# Antibody variants against a four helix bundle protein from Bacteroidota

Target, the four helix bundle protein: MEKRYDLEERLVQFAGESIKFCNSLGNTFAENHLKGQLIRSACGACLNYGEAQGAESKKDFAHKNGIVLKELKESRSTLKILAYSEFGDVKLRDVLLCETEELCAIFGRIITSARKNLGQ

Starting antibody Fv, numbered sequentially along each chain: VH: QVQLVQSGAEVKKPGSSVKVSCKASGGTFSDYSISWVRQAPGQGLEYLGWISGVSGIVKYNEKFKGRVTITADKSTSTAYMELSSLRSEDTAVYYCARENLAPFYAEISRWYWGQGTMVTVSS VL: DVVMTQSPLSLPVTLGQPASISCRSSQSLDESYGKYFFYWFQQRPGQSPRRLIYKVSNRDSGVPDRFSGSGSGTDFTLKISRVEAEDVGVYYCMQFLPGSSTFGQGTKLEIK

In silico complex, binder last:
């Protein structure tokens, strides 16, 4: 199993680019609500990943990365809603949506690998 | 050690299609993307599209959208590019290339290129 | 779509002298993932391309330190501090973004 380091920087960039994307949103109630949700979940993924790096056991590591994945899935769903509603800058939204799919897949693999090592 | 081995040269008639394979060895296929790039004789590089090994997402250069299909078989670590409705200007060397999309995956930092597949479209 | 424009397209250089290749993007790369996936490639005669520089300024493993990349916004530069005979080939800039990846036209470097 290959180990991945510096995912923290990638999550920081995802959160930062999500915040920049939110600057392209208008001030309707729906847009303000979705902006708040995206910022919370994108930043939450980054912050929870930082906590997962301090895990005390392999079981704790898998659990904490599960929380990261949950935040990424929420970000993905929020971006899908923004896309369906045609809110915000189209190019940046498409890039972020692609990135959230990649990050979800990466963390799915991290968790699967961590759980496999526990069952040994 | 990473290797990308492509299928052999092909000669095709206008209006037909071609499917080029790209078998990746070394490393875990799901950690990388595969890009498809072509180079007409004496010309520069032209990007066709991309598939993520981790997510399976496929993206195409808009110029070729509708004619190009990119797929992969993770169990054999093989990517495929199919170009339909071939024209004489599609004569080119077709390359696959592997790249880690995140520069922070330090143990895999290079783009590795296949040897190229010459596709000749002639009447 | 982002267009990548290189200059010069032909670059004759004396051995041991510096060389500089410019790449200009039609849109700023500072506000997108573009900087993360900005590359320079070298294609020697008769060979597949190889990556020299990733993320604007980082050298790939095995690339001599005489190669350096820099830039931001719309303007990016590849420099070779002292050109050697093995540096002959065509150099391409590239922005790799899913759905919008593009190469520059290429710069042919030759020893004069």
């Amino acid at each position: 199993m290959e180990k991945r380091y510096d995912l923290e920087e990638r999550l920081v960039q995802f959160a930062g680019e999500s915040i920049k994307f939110c600057n392209s949103l208008g001030n309707t109630f729906a847009e303000n609500h979705l902006k708040g949700q995206l910022i919370r979940s994108a930043c939450g993924a980054c912050l929870n990943y930082g906590e997962a790096q301090g895990a005390e056991s392999k079981k704790d590591f898998a659990h904490k990365n599960g929380i990261v994945l949950k935040e990424l899935k929420e970000s993905r769903s929020t971006l899908k809603i923004l896309a369906y509603s045609e809110f915000g800058d189209v190019k940046l939204r498409d890039v972020l949506l692609c990135e959230t799919e990649e990050l979800c897949a990466i963390f799915g693999r991290i968790i699967t690998s961590a759980r496999k090592n526990l069952g040994q | 050690q990473v290797q990308l081995v492509q299928s052999g040269a092909e000669v095709k008639k206008p209006g037909s299609s071609v499917k080029v394979s790209c078998k990746a060895s070394g490393g875990t296929f799901s950690d990388y993307s595969i890009s498809w790039v072509r180079q007409a004789p004496g010309q520069g590089l032209e990007y066709l599209g991309w598939i993520s090994g981790v997510s399976g997402i496929v993206k195409y250069n808009e110029k070729f959208k509708g004619r190009v299909t990119i797929t992969a078989d993770k169990s054999t670590s093989t990517a495929y590019m199919e170009l339909s409705s071939l024209r004489s200007e599609d004569t080119a060397v077709y390359y696959c290339a592997r790249e880690n999309l995140a520069p922070f995956y330090a143990e895999i930092s290079r783009w590795y290129w296949g040897q190229g597949t010459m596709v000749t479209v002639s009447s | 779509d982002v267009v990548m424009t290189q200059s010069p397209l032909s670059l004759p250089v004396t051995l041991g002298q510096p060389a500089s290749i410019s790449c200009r993007s039609s849109q700023s790369l500072d506000e997108s993932y573009g900087k993360y996936f900005f590359y320079w490639f070298q294609q020697r005669p008769g060979q597949s391309p190889r990556r020299l520089i990733y993320k604007v300024s980082n050298r790939d493993s095995g690339v001599p330190d005489r190669f350096s990349g820099s830039g931001s916004g719309t303007d990016f530069t590849l420099k070779i501090s002292r050109v050697e005979a093995e540096d002959v080939g065509v150099y391409y800039c590239m922005q790799f973004l899913p759905g919008s990846s593009t190469f520059g036209q290429g710069t042919k470097l030759e020893i004069k």

All structures and binding outcomes here were predicted by a computational model, and none was measured in an assay.

## The heavy-chain loops and CDR-L1

Heavy-chain A102G, in CDR-H3, was predicted to be neutral. The alanine had only grazed target R10, and the glycine made no lasting contact, although the antibody shifted on the target. The starting design remained the parent, the design on which the next variant was built.

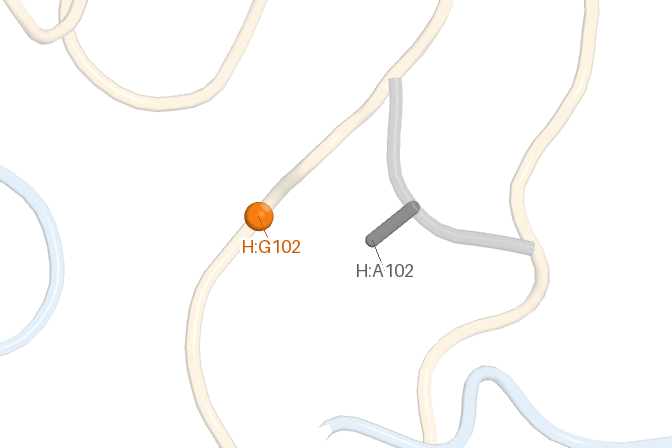
Heavy-chain A102G, with the old side chain in gray and the new residue in orange; target residues, blue in close-ups, are too distant to appear here. These views use one predicted model apiece and draw its polar contacts as dashes; the description keeps to bonds found in a majority of the models.

Heavy-chain T28H, in CDR-H1, was expected to hurt and was not kept. T28 had no stable contact with the target, and the variant could not be placed with confidence, so the contacts offered no explanation.

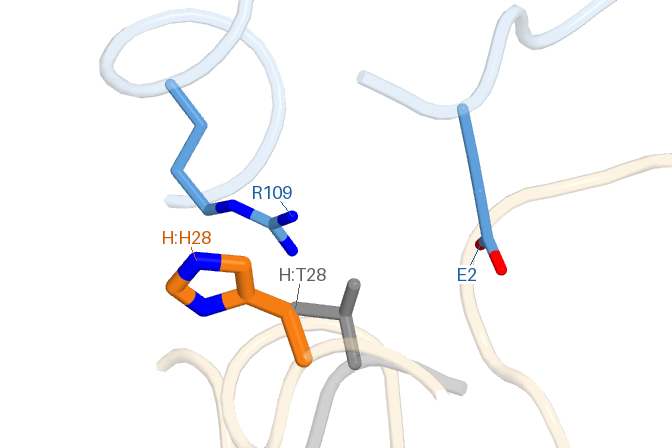
Heavy-chain T28H, overlaid on the parent's pose, with target E2 and R109.

In CDR-L1, light-chain Y33V was predicted to diminish binding and was dropped. The tyrosine had rested against target E17, V95 and L96, whereas the valine variant had no reliable pose. A short, branched side chain probably could not span that patch.

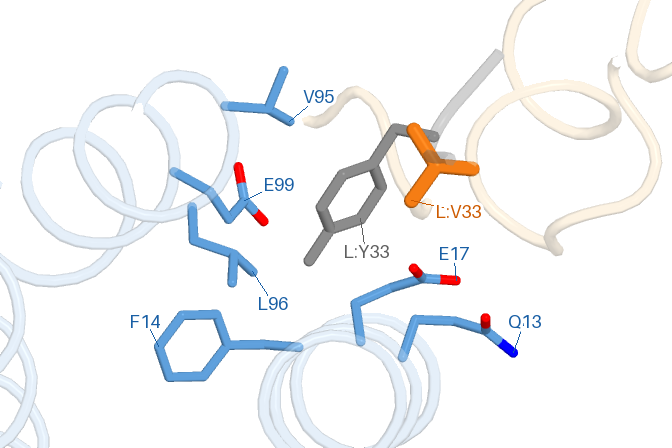
Light-chain Y33V, overlaid on the parent's pose, with target residues including E17, V95 and L96.

Heavy-chain V54M, in CDR-H2, was predicted to be strongly deleterious, and the parent stood. The valine had fitted against A105, I106 and R109 on a target helix. Methionine left the binding geometry uncertain, perhaps because it was too long for the space.

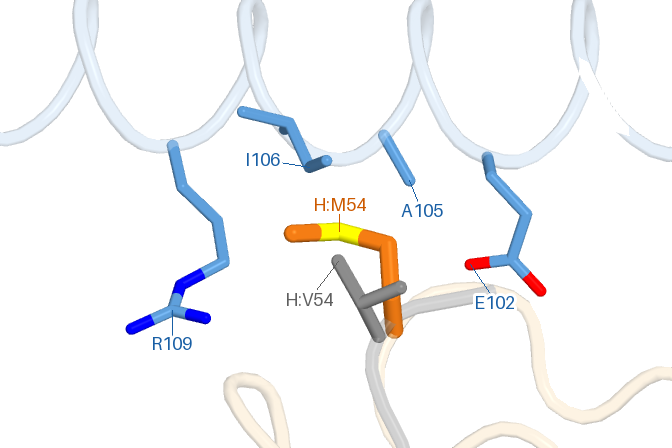
Heavy-chain V54M, overlaid on the parent's pose, with target E102, A105, I106 and R109.

Heavy-chain D31Y was expected to hurt and was set aside. This CDR-H1 aspartate had formed salt bridges with target R4 and R109. The variant gave no trustworthy complex, possibly because a bulky, uncharged ring suited the arginines less well than a short acid.

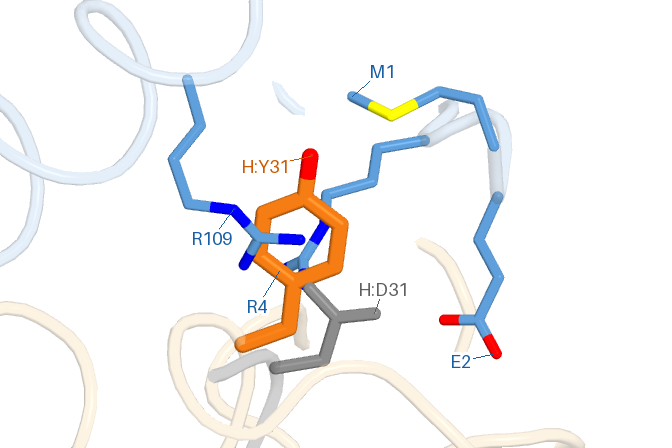
Heavy-chain D31Y, overlaid on the parent's pose, with target residues including R4 and R109.

With heavy-chain S55F, binding was predicted to diminish sharply, so the serine stayed. It had made a hydrogen bond from CDR-H2 to target E102. The variant could not be positioned reliably, suggesting that a large ring crowded the helix.

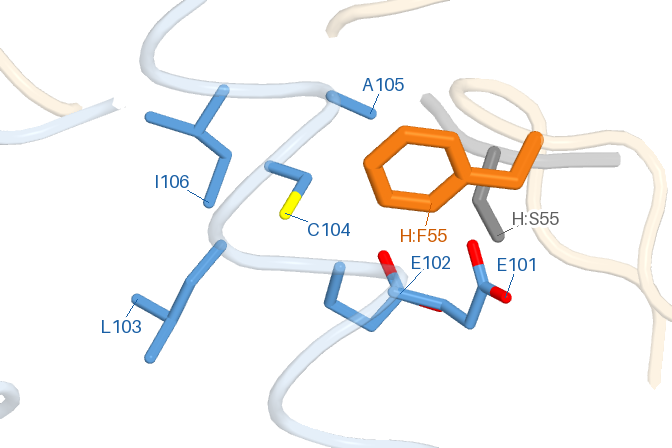
Heavy-chain S55F, overlaid on the parent's pose, with target E101 through I106.

Light-chain Y36M, in CDR-L1, was predicted to boost binding, and this variant became the parent. Both side chains lay against target Q13. Flexible methionine may have fitted it more comfortably, but the unchanged contact did not account for the gain.

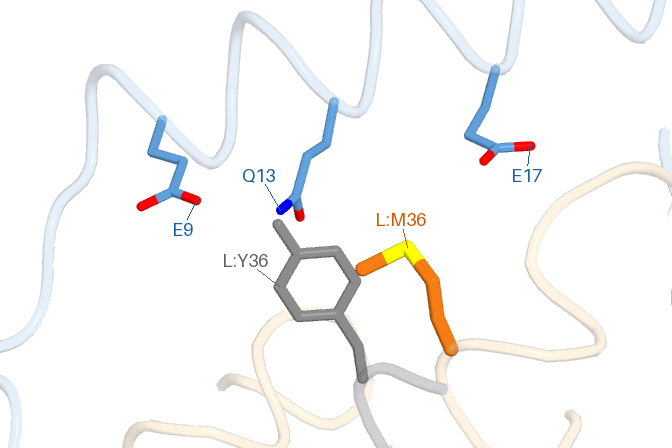
Light-chain Y36M with target E9, Q13 and E17.

## Around target E101, E17 and R109

Heavy-chain I57V, in CDR-H2, was expected to hurt badly and was discarded. Isoleucine had leaned on target E101, and removing a single carbon left no dependable pose. Valine may have given up that packing while offering the nearby carboxylate nothing in return.

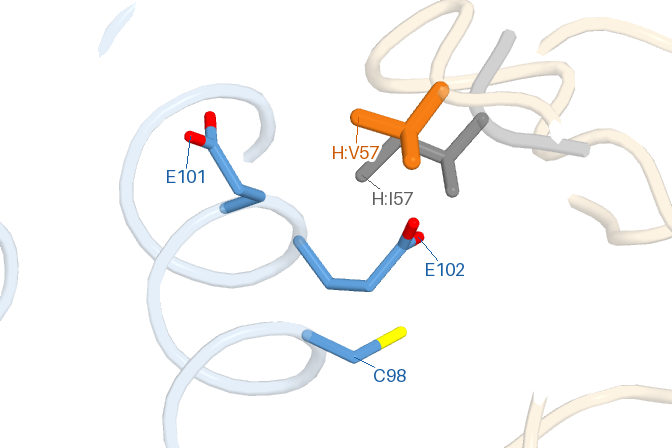
Heavy-chain I57V with target C98, E101 and E102.

Light-chain Y33F was predicted to be deleterious and went no further. In this parent, Y33 touched target E17, V95 and L96, and its backbone hydrogen-bonded to E17. Phenylalanine kept the packing and also reached target Q13, F14 and E99, but the hydrogen bond disappeared. Removing the hydroxyl may have changed how the loop sat; broader contact did not mean better predicted binding.

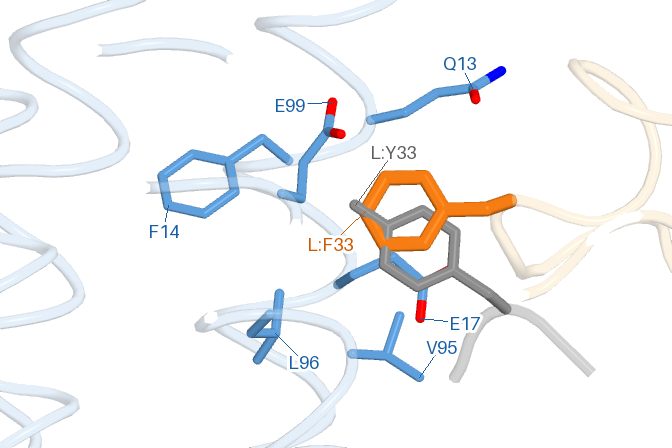
Light-chain Y33F with target Q13, F14, E17, V95, L96 and E99.

Heavy-chain S55R was predicted to diminish binding greatly, leaving the parent unchanged. Serine had hydrogen-bonded to target E102, and arginine might seem a natural partner for that acid, yet no convincing complex emerged. Taken with the phenylalanine result, this suggested that size mattered more than charge here.

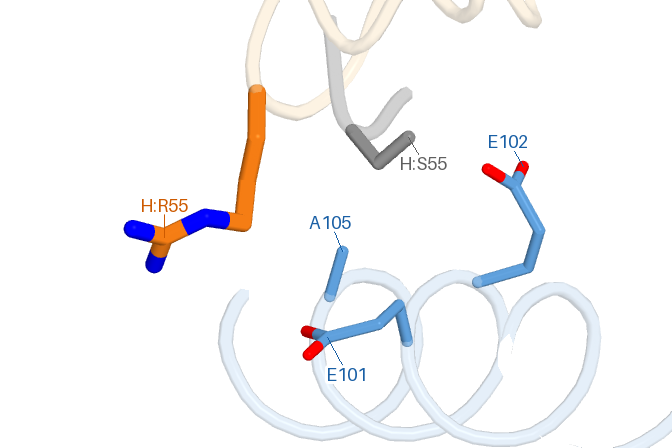
Heavy-chain S55R, overlaid on the parent's pose, with target E101, E102 and A105.

Heavy-chain D31E was expected to hurt and was not adopted. Aspartate had held a salt bridge to target R109, while glutamate found no persistent partner. Heavy-chain S30 gained a hydrogen bond to R109, and light-chain M36 lost touch with target Q13. Since the charge was the same, the extra length was the likely problem.

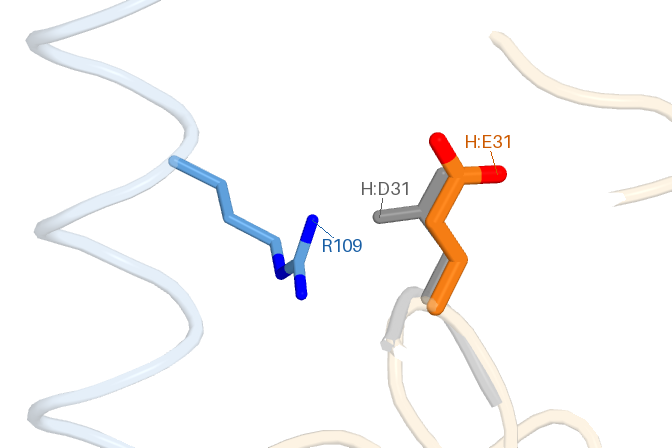
Heavy-chain D31E with target R109, the parent overlaid on the variant's pose.

For light-chain S32D, in CDR-L1, the predicted effect was severely deleterious, and the serine was retained. It had only brushed target E17. The variant's placement was uncertain, but repulsion between the new aspartate and that glutamate was a plausible cause.

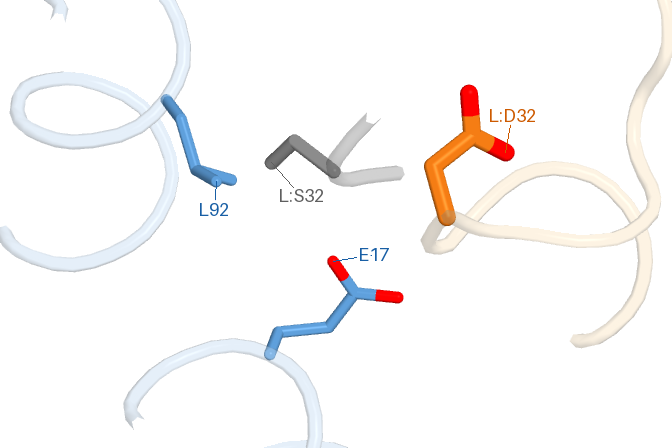
Light-chain S32D with target E17 and L92.

## CDR-H3 and CDR-H2

Heavy-chain E99H, in CDR-H3, was predicted to be beneficial and joined light-chain Y36M in the parent. Neither residue held a contact with the target, so the effect was presumably indirect. Heavy-chain R98 gained a salt bridge to target E2, and light-chain S32 a hydrogen bond to target E17. Heavy-chain V54 traded target A105 for E102, while heavy-chain S55 lost its hydrogen bond to E102. Shedding a negative charge may also have suited this acidic surface.

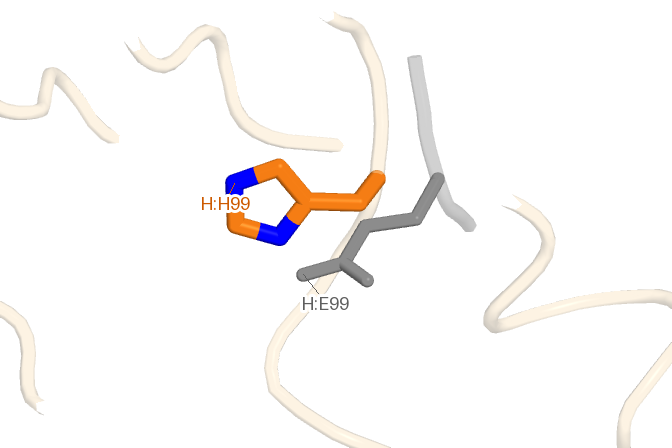
Heavy-chain E99H, with no target residue near enough to be drawn.

Heavy-chain V54Y was expected to hurt a great deal and was rejected. Valine now sat against target E102 and I106, and tyrosine left the pose unresolved. As with methionine, the site seemed to lack room for a larger side chain.

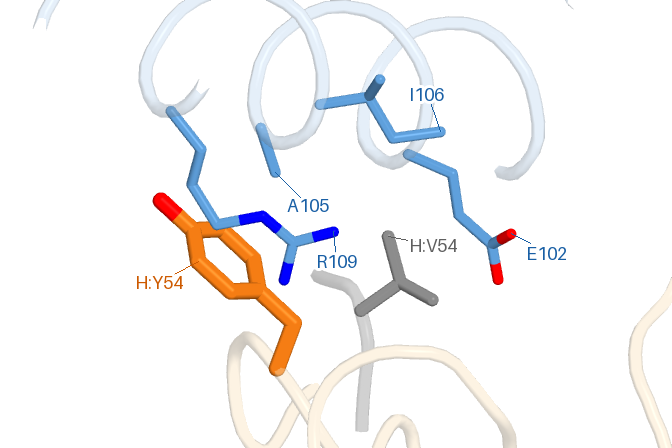
Heavy-chain V54Y, overlaid on the parent's pose, with target E102, A105, I106 and R109.

Heavy-chain Y105M, in CDR-H3, was predicted to leave binding about the same, so the parent was kept. Tyrosine had covered target Y5, D6 and E9, whereas methionine reached only Y5. The contacts with D6 and E9 apparently contributed little.

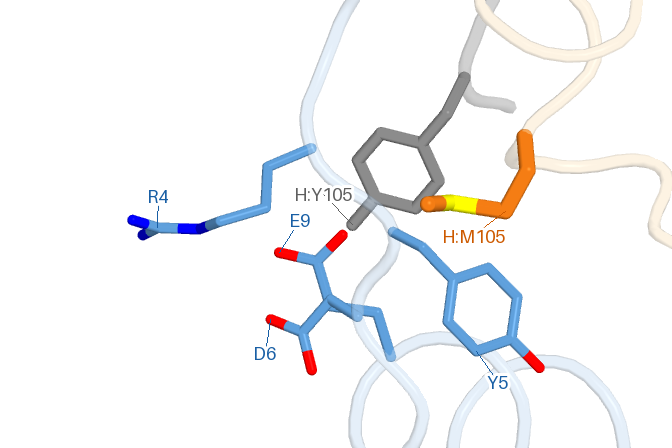
Heavy-chain Y105M with target R4, Y5, D6 and E9.

Heavy-chain I57T was expected to help and was carried into the parent. Where isoleucine had pressed against target E101, threonine only skimmed C98 and E101. The backbone of heavy-chain V54 gained a hydrogen bond to target R109, and heavy-chain D31 lost its salt bridge to that arginine. Threonine is about the size of valine, so its hydroxyl may have made the difference beside the acidic helix, although the two mutations were made in different parents.

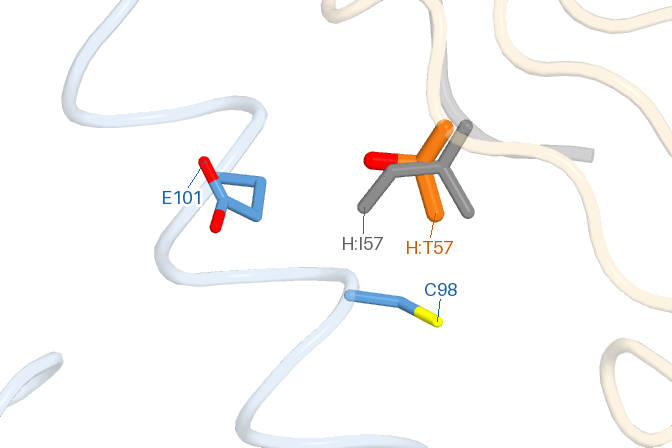
Heavy-chain I57T with target C98 and E101.

Heavy-chain F104D, in CDR-H3, was predicted to diminish binding drastically and was not retained. The ring had lain against target Q13, while aspartate scarcely reached target R10. The antibody shifted, heavy-chain S52 lost its hydrogen bond to target E102, and heavy-chain V54 lost its contacts with target I106 and R109. The ring thus seemed to steady the interface well beyond its own loop.

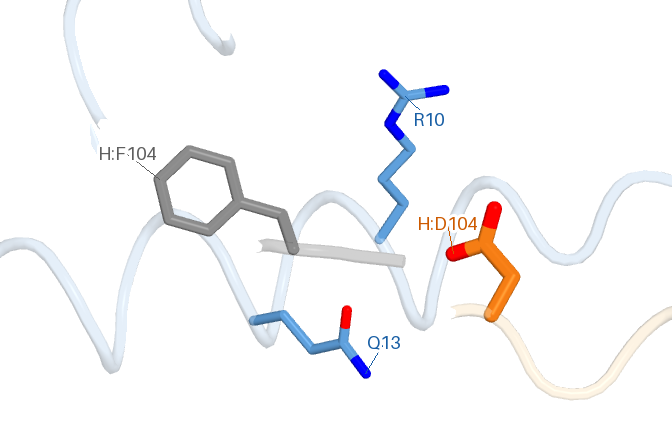
Heavy-chain F104D with target R10 and Q13, the parent overlaid on the variant's pose.

## The interface as a whole

The best design combined light-chain Y36M with heavy-chain I57T/E99H. It was predicted to bind far better than the start, and its interface was modelled with confidence.

Its sequence: VH: QVQLVQSGAEVKKPGSSVKVSCKASGGTFSDYSISWVRQAPGQGLEYLGWISGVSGTVKYNEKFKGRVTITADKSTSTAYMELSSLRSEDTAVYYCARHNLAPFYAEISRWYWGQGTMVTVSS VL: DVVMTQSPLSLPVTLGQPASISCRSSQSLDESYGKMFFYWFQQRPGQSPRRLIYKVSNRDSGVPDRFSGSGSGTDFTLKISRVEAEDVGVYYCMQFLPGSSTFGQGTKLEIK

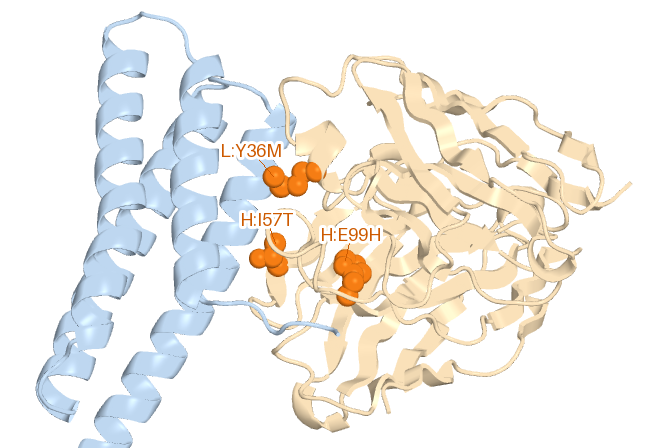
The final complex, with the target in pale blue, the antibody in pale orange and the side chains that differ from the start as orange spheres.

The predictions favored a close fit between CDR-H2 and the target helix running from D94 to R109. Heavy-chain W50 met target C98, heavy-chain S52 hydrogen-bonded to target E102, and heavy-chain K59 formed a salt bridge with target D94. From CDR-H3, L101 lay on the same helix, F104 met target Q13, and Y105 and I108 covered the target's N-terminal loop. Light-chain Y33 spanned target E17, L92, V95 and L96, with light-chain V2 and L97 against target K91 and light-chain P98 against target C98. Many of these positions were never varied, so their preferences remained untested.

Among those tested, the heavy chain fared best with a compact valine at 54, small polar residues at 55 and 57, histidine rather than glutamate at 99, and a hydrophobic ring at 104. Aspartate was preferred at 31, though its salt bridge was absent from the final model, while 102 tolerated glycine and 105 methionine. In the light chain, the predictions favored serine at 32, tyrosine at 33 and methionine at 36. They argued against bulky side chains at heavy-chain 54 and 55, valine at heavy-chain 57, histidine at heavy-chain 28, and aspartate at heavy-chain 104 or light-chain 32.